Mutating a minibinder against Ribonuclease 3

The target is Ribonuclease 3 from Acidobacteriaceae: MTTRRTRKTSPKIEPIDELQRLLGHRFTRPELLALALTHRSHTYEARHGVPTVILPAHPDQRDQRNPPGTDNEQLEFLGDSILGLVVTEALYREFPQSSEGELTRLRSILVSRARMAEVGLALGLGEQLFLGKSADQNGGRKKPALLANAVEAIIAAVYLDAGAKGLKAVRAIVERYVLEPDLDTMRAALAGEEGRGALRDHKTVLQERVQASGLGRLRYVDTAQSGPAHQRRFSVEAQLEGEAGTRTLAAAEGSNKKEAQQRAAELALAQWEANGLPPRPIKPPKGDA

The starting minibinder: GGDDDDEERERLERDLRHLKFLIRQIISMIEYLEDKLREAKRRGASEEEIERLEADIRFFRRILRRAEDRARAVVARLAQ

A model of the two together, with the target as the first chain:
Amino acid sequence: MTTRRTRKTSPKIEPIDELQRLLGHRFTRPELLALALTHRSHTYEARHGVPTVILPAHPDQRDQRNPPGTDNEQLEFLGDSILGLVVTEALYREFPQSSEGELTRLRSILVSRARMAEVGLALGLGEQLFLGKSADQNGGRKKPALLANAVEAIIAAVYLDAGAKGLKAVRAIVERYVLEPDLDTMRAALAGEEGRGALRDHKTVLQERVQASGLGRLRYVDTAQSGPAHQRRFSVEAQLEGEAGTRTLAAAEGSNKKEAQQRAAELALAQWEANGLPPRPIKPPKGDA
Amino acid sequence: GGDDDDEERERLERDLRHLKFLIRQIISMIEYLEDKLREAKRRGASEEEIERLEADIRFFRRILRRAEDRARAVVARLAQ
């Protein structure tokens, strides 16, 4: 839990002023920022009133489109292209030895809907969206699609507002919120000193090492599940089953079983390399209690 | 002293939250690609398509490993 401290009296910061501070861009045309924050449902309700049915009535929702320039959809369209350009440019400069295929795969991580939604959360956009009442009541402020679209629309709004310096302003946002969080991970993954080993997952490597050893069969055993339903933790052991008995090679936790298994495998490999196999356990008395 | 420790801890907690997000994102991408690979093998897809899917999976596993390494390092720092 983080406790906020104040060392002196600070002026109140309005939410829009804070967003501009986080973006590093102060709008000379504040109507562009407002438009970027305007979801189609807000404009729709301003034109037609609040719908009485919240669920989609028809598969074709084309009739729900607003006049151009009245919600953030056209800004999103422009912003998608600007984001792709700026991210591609940054990857080209940061990884001059990487193949086009590698750069394309890195870009798919950085510009995904899920990633743009995470950027929107970091910018605090959920509370600042202009939503229709129906969309708001249905949890729209937290929906990844709406957050991601708003990020792209904001990128376009910054680009347009900054004029001749539009790409420079967008590069600063992309560097801070999109690239910097992953840059060290991507550099380490592409460094290549142990590239063949780094490309193989730990479960696969451990399986091969167990097979090469001839000592038995690798097995992953779920040992516990804990935590509240929305933050469950899974505990797993990597075990070597042999004729002389079962050895626990390592134990780990994760947010899902696959993550826990991978971490257990990594720990098992590290311990095997450092210390050799763990000793066999003393055979306990047979019992189920 | 204390203010600097609080700021460093807050930064590390943000980093960990992001790394957990990145890890989940990449795992989802790998699972999707693994399903695509199984379907491609079942329908007898070309060797080139299968190799492309396998290369994509290996690449994302490489990123995953590094994200996990960083997450463990942050957890260790937070324990100090």

All structures and binding outcomes here are computed predictions, not measurements.

The first candidate carries R61E, and predicted binding is unchanged. Neither arginine nor glutamate at this position on the binder's second helix makes steady contact with the target, which probably explains why reversing the charge is tolerated.

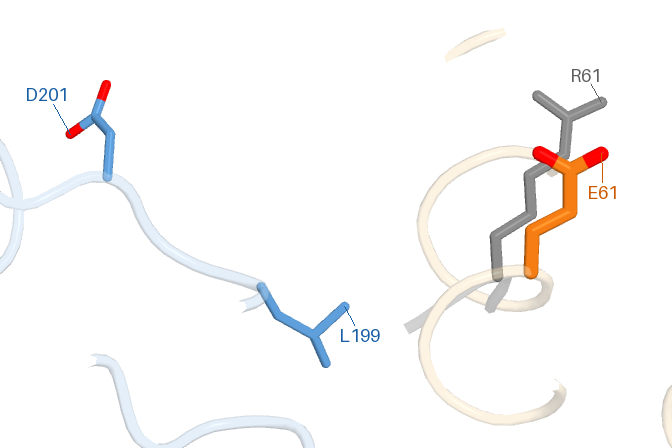
R61E near target Leu199 and Asp201, with the old side chain gray, the new one orange and target residues blue. These views use one predicted model apiece and draw its polar contacts as dashes; some don't hold up in repeat predictions, and the text doesn't count them.

With F59Y, predicted binding is reduced. Binder Phe59, on the second helix, sits against target Glu102, Arg105, Leu106 and Leu190. The variant cannot be placed reliably, but its added hydroxyl may be hard to accommodate beside the leucines.

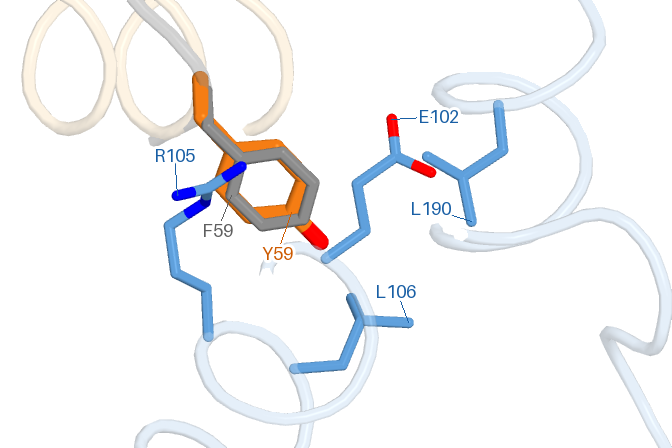
F59Y overlaid on the earlier pose, with target Glu102, Arg105, Leu106 and Leu190.

L22G, on the first helix, sharply reduces predicted binding. Binder Leu22 rests against target Asp182, and the variant has no dependable bound model. Glycine removes that packing surface and may also loosen the helix.

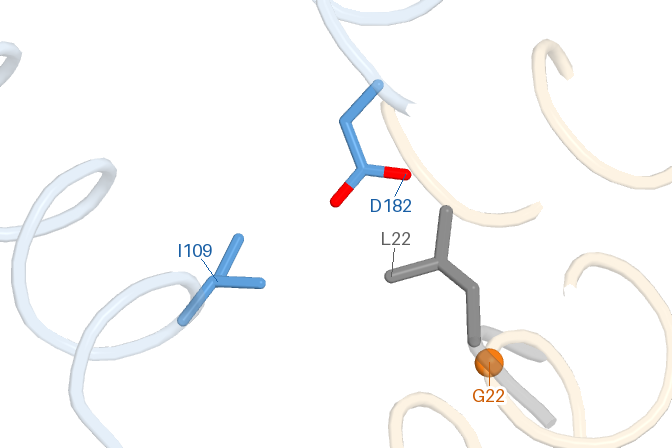
L22G overlaid on the earlier pose, with target Ile109 and Asp182.

Pairing E13K with F21H leaves predicted binding about the same. Binder position 13 makes no lasting contact either way. On the first helix, Phe21 lies against target Ala114, Arg115 and Glu118, while histidine keeps only Glu118. The binder shifts and its Arg62 gains a salt bridge to target Glu193, possibly offsetting the loss.

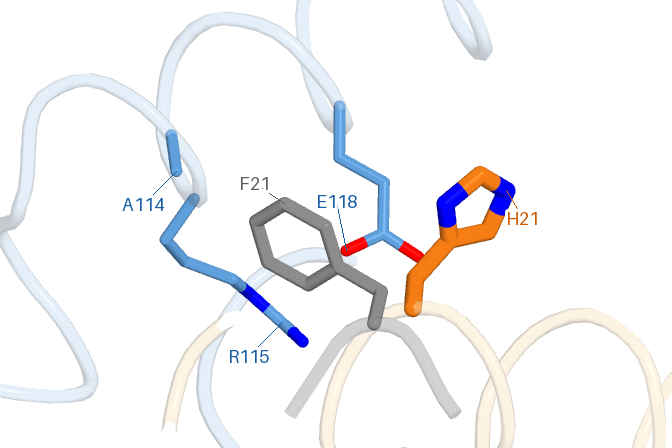
F21H beside target Ala114, Arg115 and Glu118.

H18R reduces predicted binding. Binder His18, on the first helix, hydrogen-bonds to target Glu118 and Asp182 and touches Pro181. Arginine might seem suited to those acids, but it yields no reliable pose. The fit of the compact ring may matter more than positive charge.

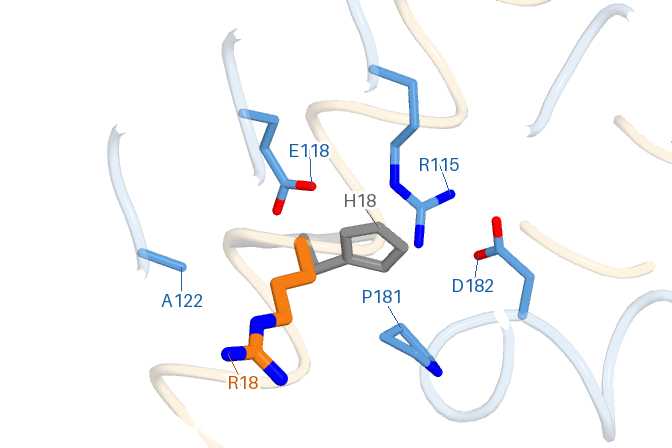
H18R overlaid on the earlier pose, with target Glu118, Pro181 and Asp182.

The next candidate combines H18E and R62K, and predicted binding is greatly reduced. Binder Arg62, on the second helix, forms a salt bridge with target Glu102 and a hydrogen bond to the Ala189 backbone. Lysine may not reproduce these, and glutamate at 18 may repel the target's acids. The new contacts are uncertain, and the two effects cannot be separated.

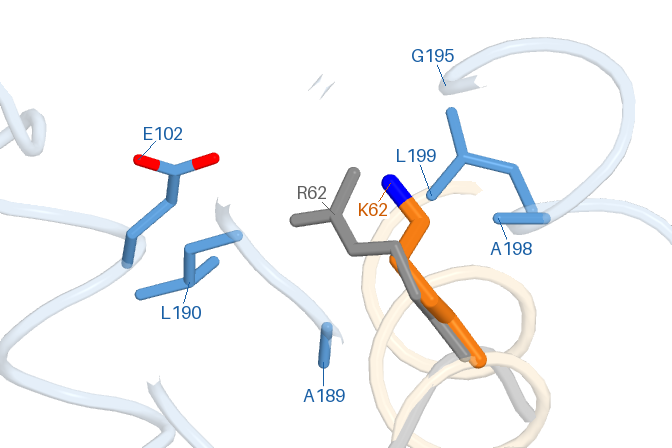
R62K overlaid on the earlier pose, with target Glu102, Ala189 and Leu190.

With R62N and R72Q, predicted binding holds steady. Binder Asn62 keeps the hydrogen bond to the target's Ala189 backbone but gives up the salt bridge, suggesting that the charge is dispensable. Position 72 has no steady contact before or after. As the pose shifts, binder Arg66 loses its hydrogen bond to the target's Ala188 backbone.

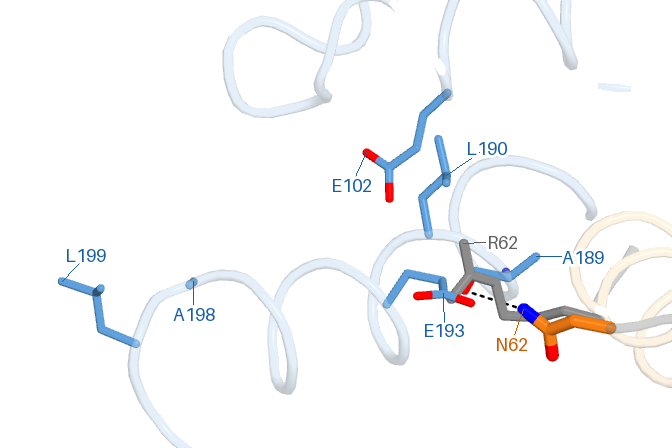
R62N near target Glu102, Ala189 and Glu193.

R66V improves predicted binding and replaces the starting design as the running best. On the second helix, binder Arg66 touches target Ala188 and Ala189. Valine gives up the backbone hydrogen bond but keeps that packing and adds target Thr185, so a short nonpolar side chain seems to suit this methyl-rich patch. In the shifted pose, binder Leu22 reaches target Thr185 and binder Arg62 reaches Glu193, while binder Met29 and Ile63 leave target Ile109.

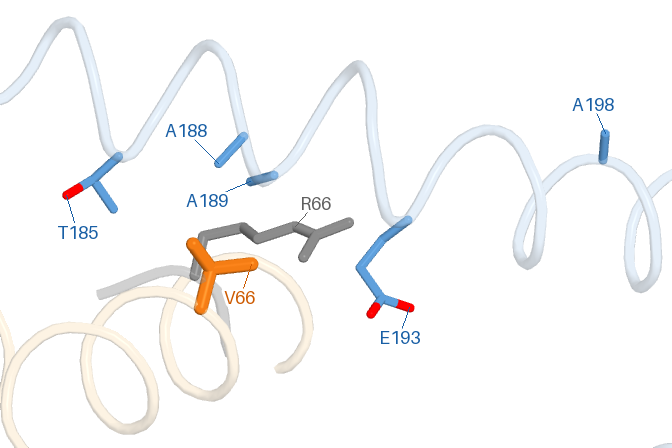
R66V against target Thr185, Ala188 and Ala189.

F60R together with A67S reduces predicted binding severely, leaving no trustworthy pose. On the second helix, binder Phe60 lies against target Arg105 and Ile109, whereas Ala67 only grazes target Thr185. Putting one arginine beside another is a plausible cause, though serine could also weaken the helix.

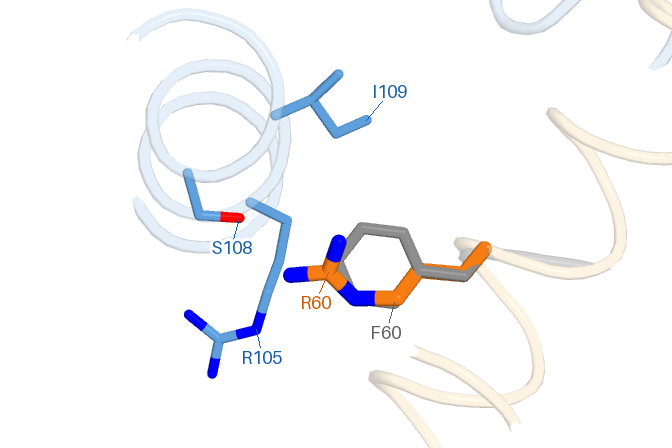
F60R overlaid on the earlier pose, with target Arg105, Ser108 and Ile109.

For Q25V with R70S, predicted binding is much reduced. Binder Gln25, on the first helix, hydrogen-bonds to target Ser112, Arg115 and the Ile109 backbone. Binder Arg70, on the second, bonds to target Thr185. The variant's placement is uncertain, but valine's side chain cannot form hydrogen bonds and serine has little reach, so either mutation could contribute.

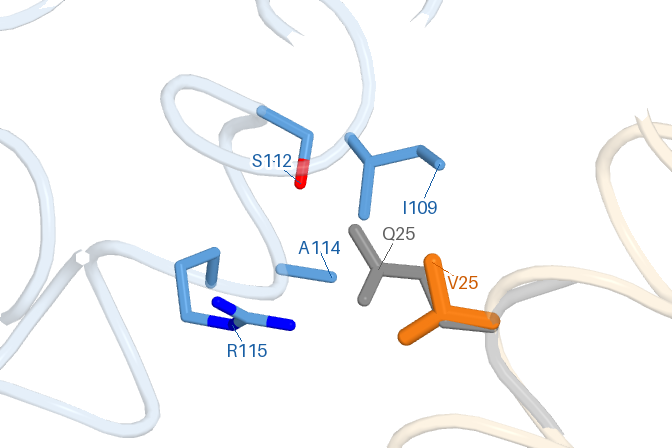
Q25V overlaid on the earlier pose, with target Ile109, Ser112 and Arg115.

Combining F21M with V66R reduces predicted binding. Binder Met21 keeps target Glu118 but loses Ala114 and Arg115. Arginine at 66 loses target Thr185, although binder Ile63 regains target Ile109. Undoing the valine mutation may be enough to explain the drop, so methionine's part is unclear.

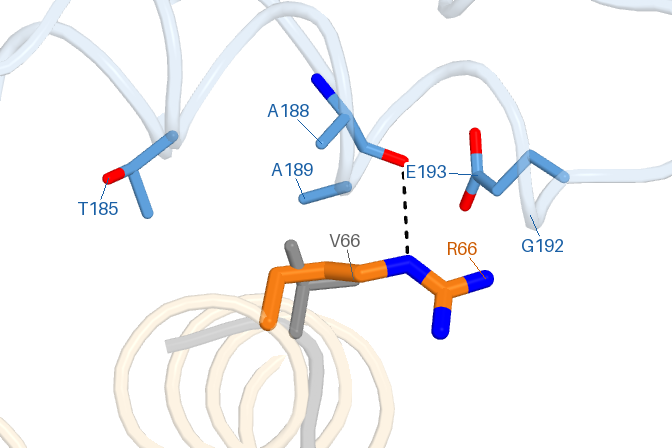
V66R beside target Thr185, Ala188 and Ala189.

R61K and I63F come next, and predicted binding is improved, so both enter the running best. Binder position 61 still has no steady partner. Where binder Ile63 touches only target Ala189, phenylalanine also reaches Leu106, Ile109, Thr185 and Met186. The larger ring probably fills this mostly hydrophobic surface better, though it is not tested alone. Elsewhere, packing grows at binder His18 and thins at Asp56 and Phe59.

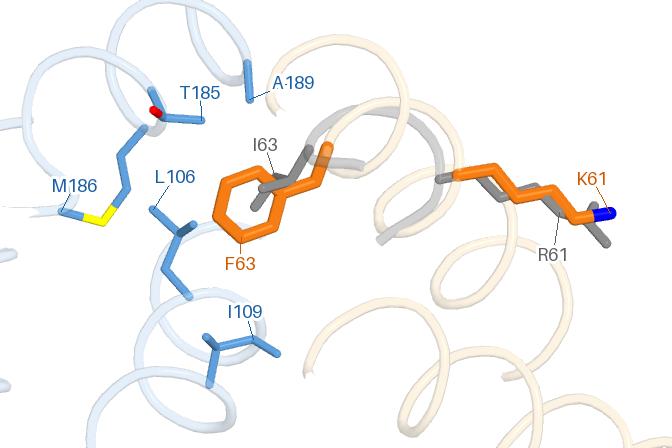
I63F and R61K, with the old binder overlaid on the new pose beside target Leu106, Ile109, Thr185, Met186 and Ala189.

With F63E and R65Y, predicted binding falls steeply. Binder Arg65 has no steady target contact to lose, whereas glutamate at 63 would put a charge on the greasy surface that phenylalanine covers. That is the likelier cause, but there is no reliable bound structure to support it.

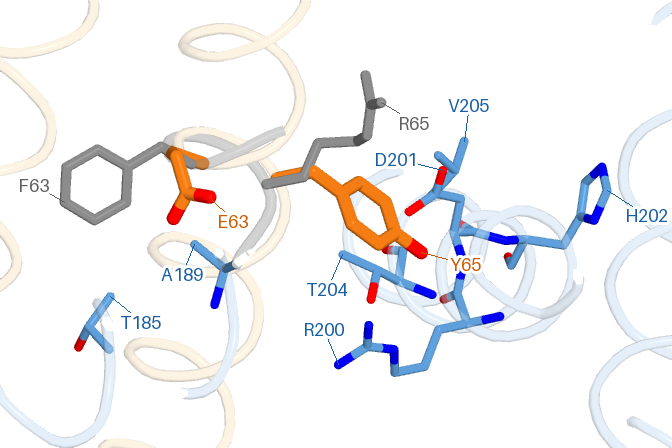
F63E and R65Y overlaid on the earlier pose, with target residues including Thr185, Ala189 and Asp201.

H18Q plus V66K strongly reduces predicted binding. Binder Gln18 still touches target Pro181 but loses histidine's hydrogen bond and packing with Asp182. Binder Lys66 keeps target Ala188 and Ala189 but loses Thr185. Both losses may matter, and renewed contact between binder Phe59 and target Glu102 does not make up for them.

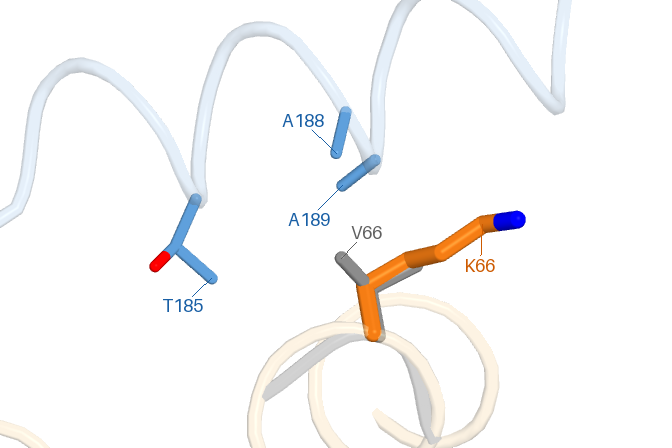
V66K, with the old binder overlaid on the new pose beside target Thr185, Ala188 and Ala189.

The candidate with V66E and E68K shows reduced predicted binding. Binder Glu66 gains a salt bridge to target Arg196, and position 68 remains without a steady contact. The shifted pose adds contacts at binder His18 and Phe59, but both Leu22 and residue 66 lose target Thr185. The new salt bridge may be a poor trade for that packing.

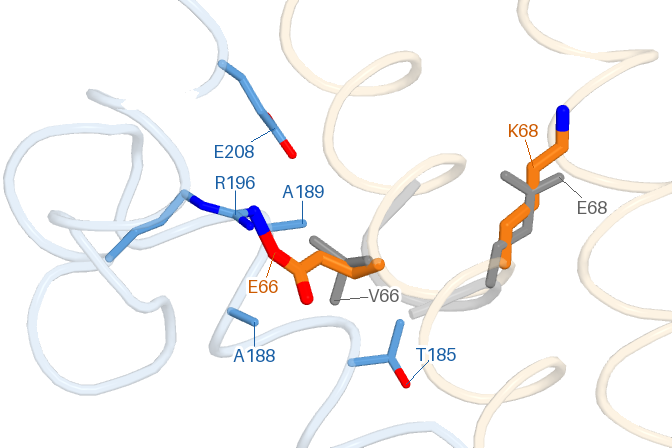
V66E and E68K with target Thr185, Ala188, Ala189, Arg196 and Glu208.

F60H with F63Y improves predicted binding, and both join the running best. Binder His60 keeps phenylalanine's contacts with target Arg105 and Ile109. Binder Tyr63 loses target Ile109 but holds Leu106, Thr185, Met186 and Ala189. As the pose shifts, binder Arg70 gains a salt bridge to target Asp184 and binder Phe59 regains Glu102, while binder His18 loses its packing against Asp182. The gain may come from this repositioning, and neither mutation can be credited alone.

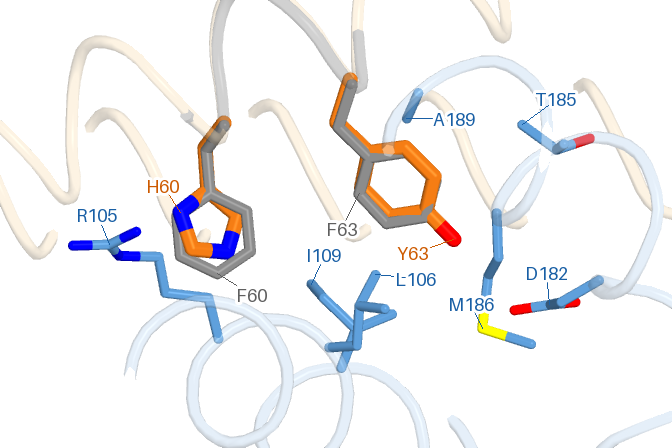
F63Y and F60H, with the old binder overlaid on the new pose beside target Arg105, Leu106, Ile109, Thr185 and Met186.

That candidate is the overall best. It differs from the start by F60H, R61K, I63Y and R66V, its interface is modelled with confidence, and its predicted binding is greatly improved.

Its sequence: GGDDDDEERERLERDLRHLKFLIRQIISMIEYLEDKLREAKRRGASEEEIERLEADIRFHKRYLRVAEDRARAVVARLAQ

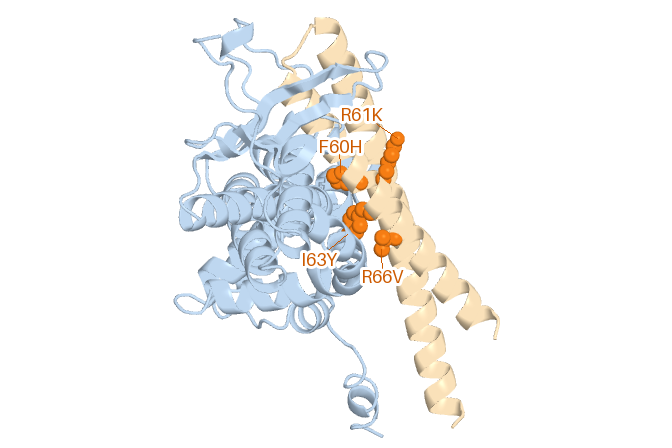
The final complex, with the target pale blue, the binder pale orange and side chains that differ from the start as orange spheres.

Against this target, the predictions favor aromatic rings along the binder's second helix. Position 63 does best with tyrosine or phenylalanine covering target Leu106, Thr185, Met186 and Ala189. Binder position 59 prefers phenylalanine to tyrosine, and position 60 takes phenylalanine or histidine against target Arg105 and Ile109. At binder position 66, compact valine suits target Thr185, Ala188 and Ala189.

Around that core, the favored designs keep binder Leu22 for packing and several polar links: His18 to target Asp182, Gln25 to target Ser112, Arg115 and the Ile109 backbone, and Arg70 to target Asp184 and Thr185. The evidence for Gln25 and Arg70 comes only from changing them together. Binder positions 21 and 62 appear more forgiving, as do 13, 61 and 72, which lack steady contacts.

The predictions argue against glycine at binder position 22, arginine at 18 and long charged side chains at 66. Paired mutations also suggest avoiding arginine at 60, glutamate at 63, and glutamate or glutamine at 18.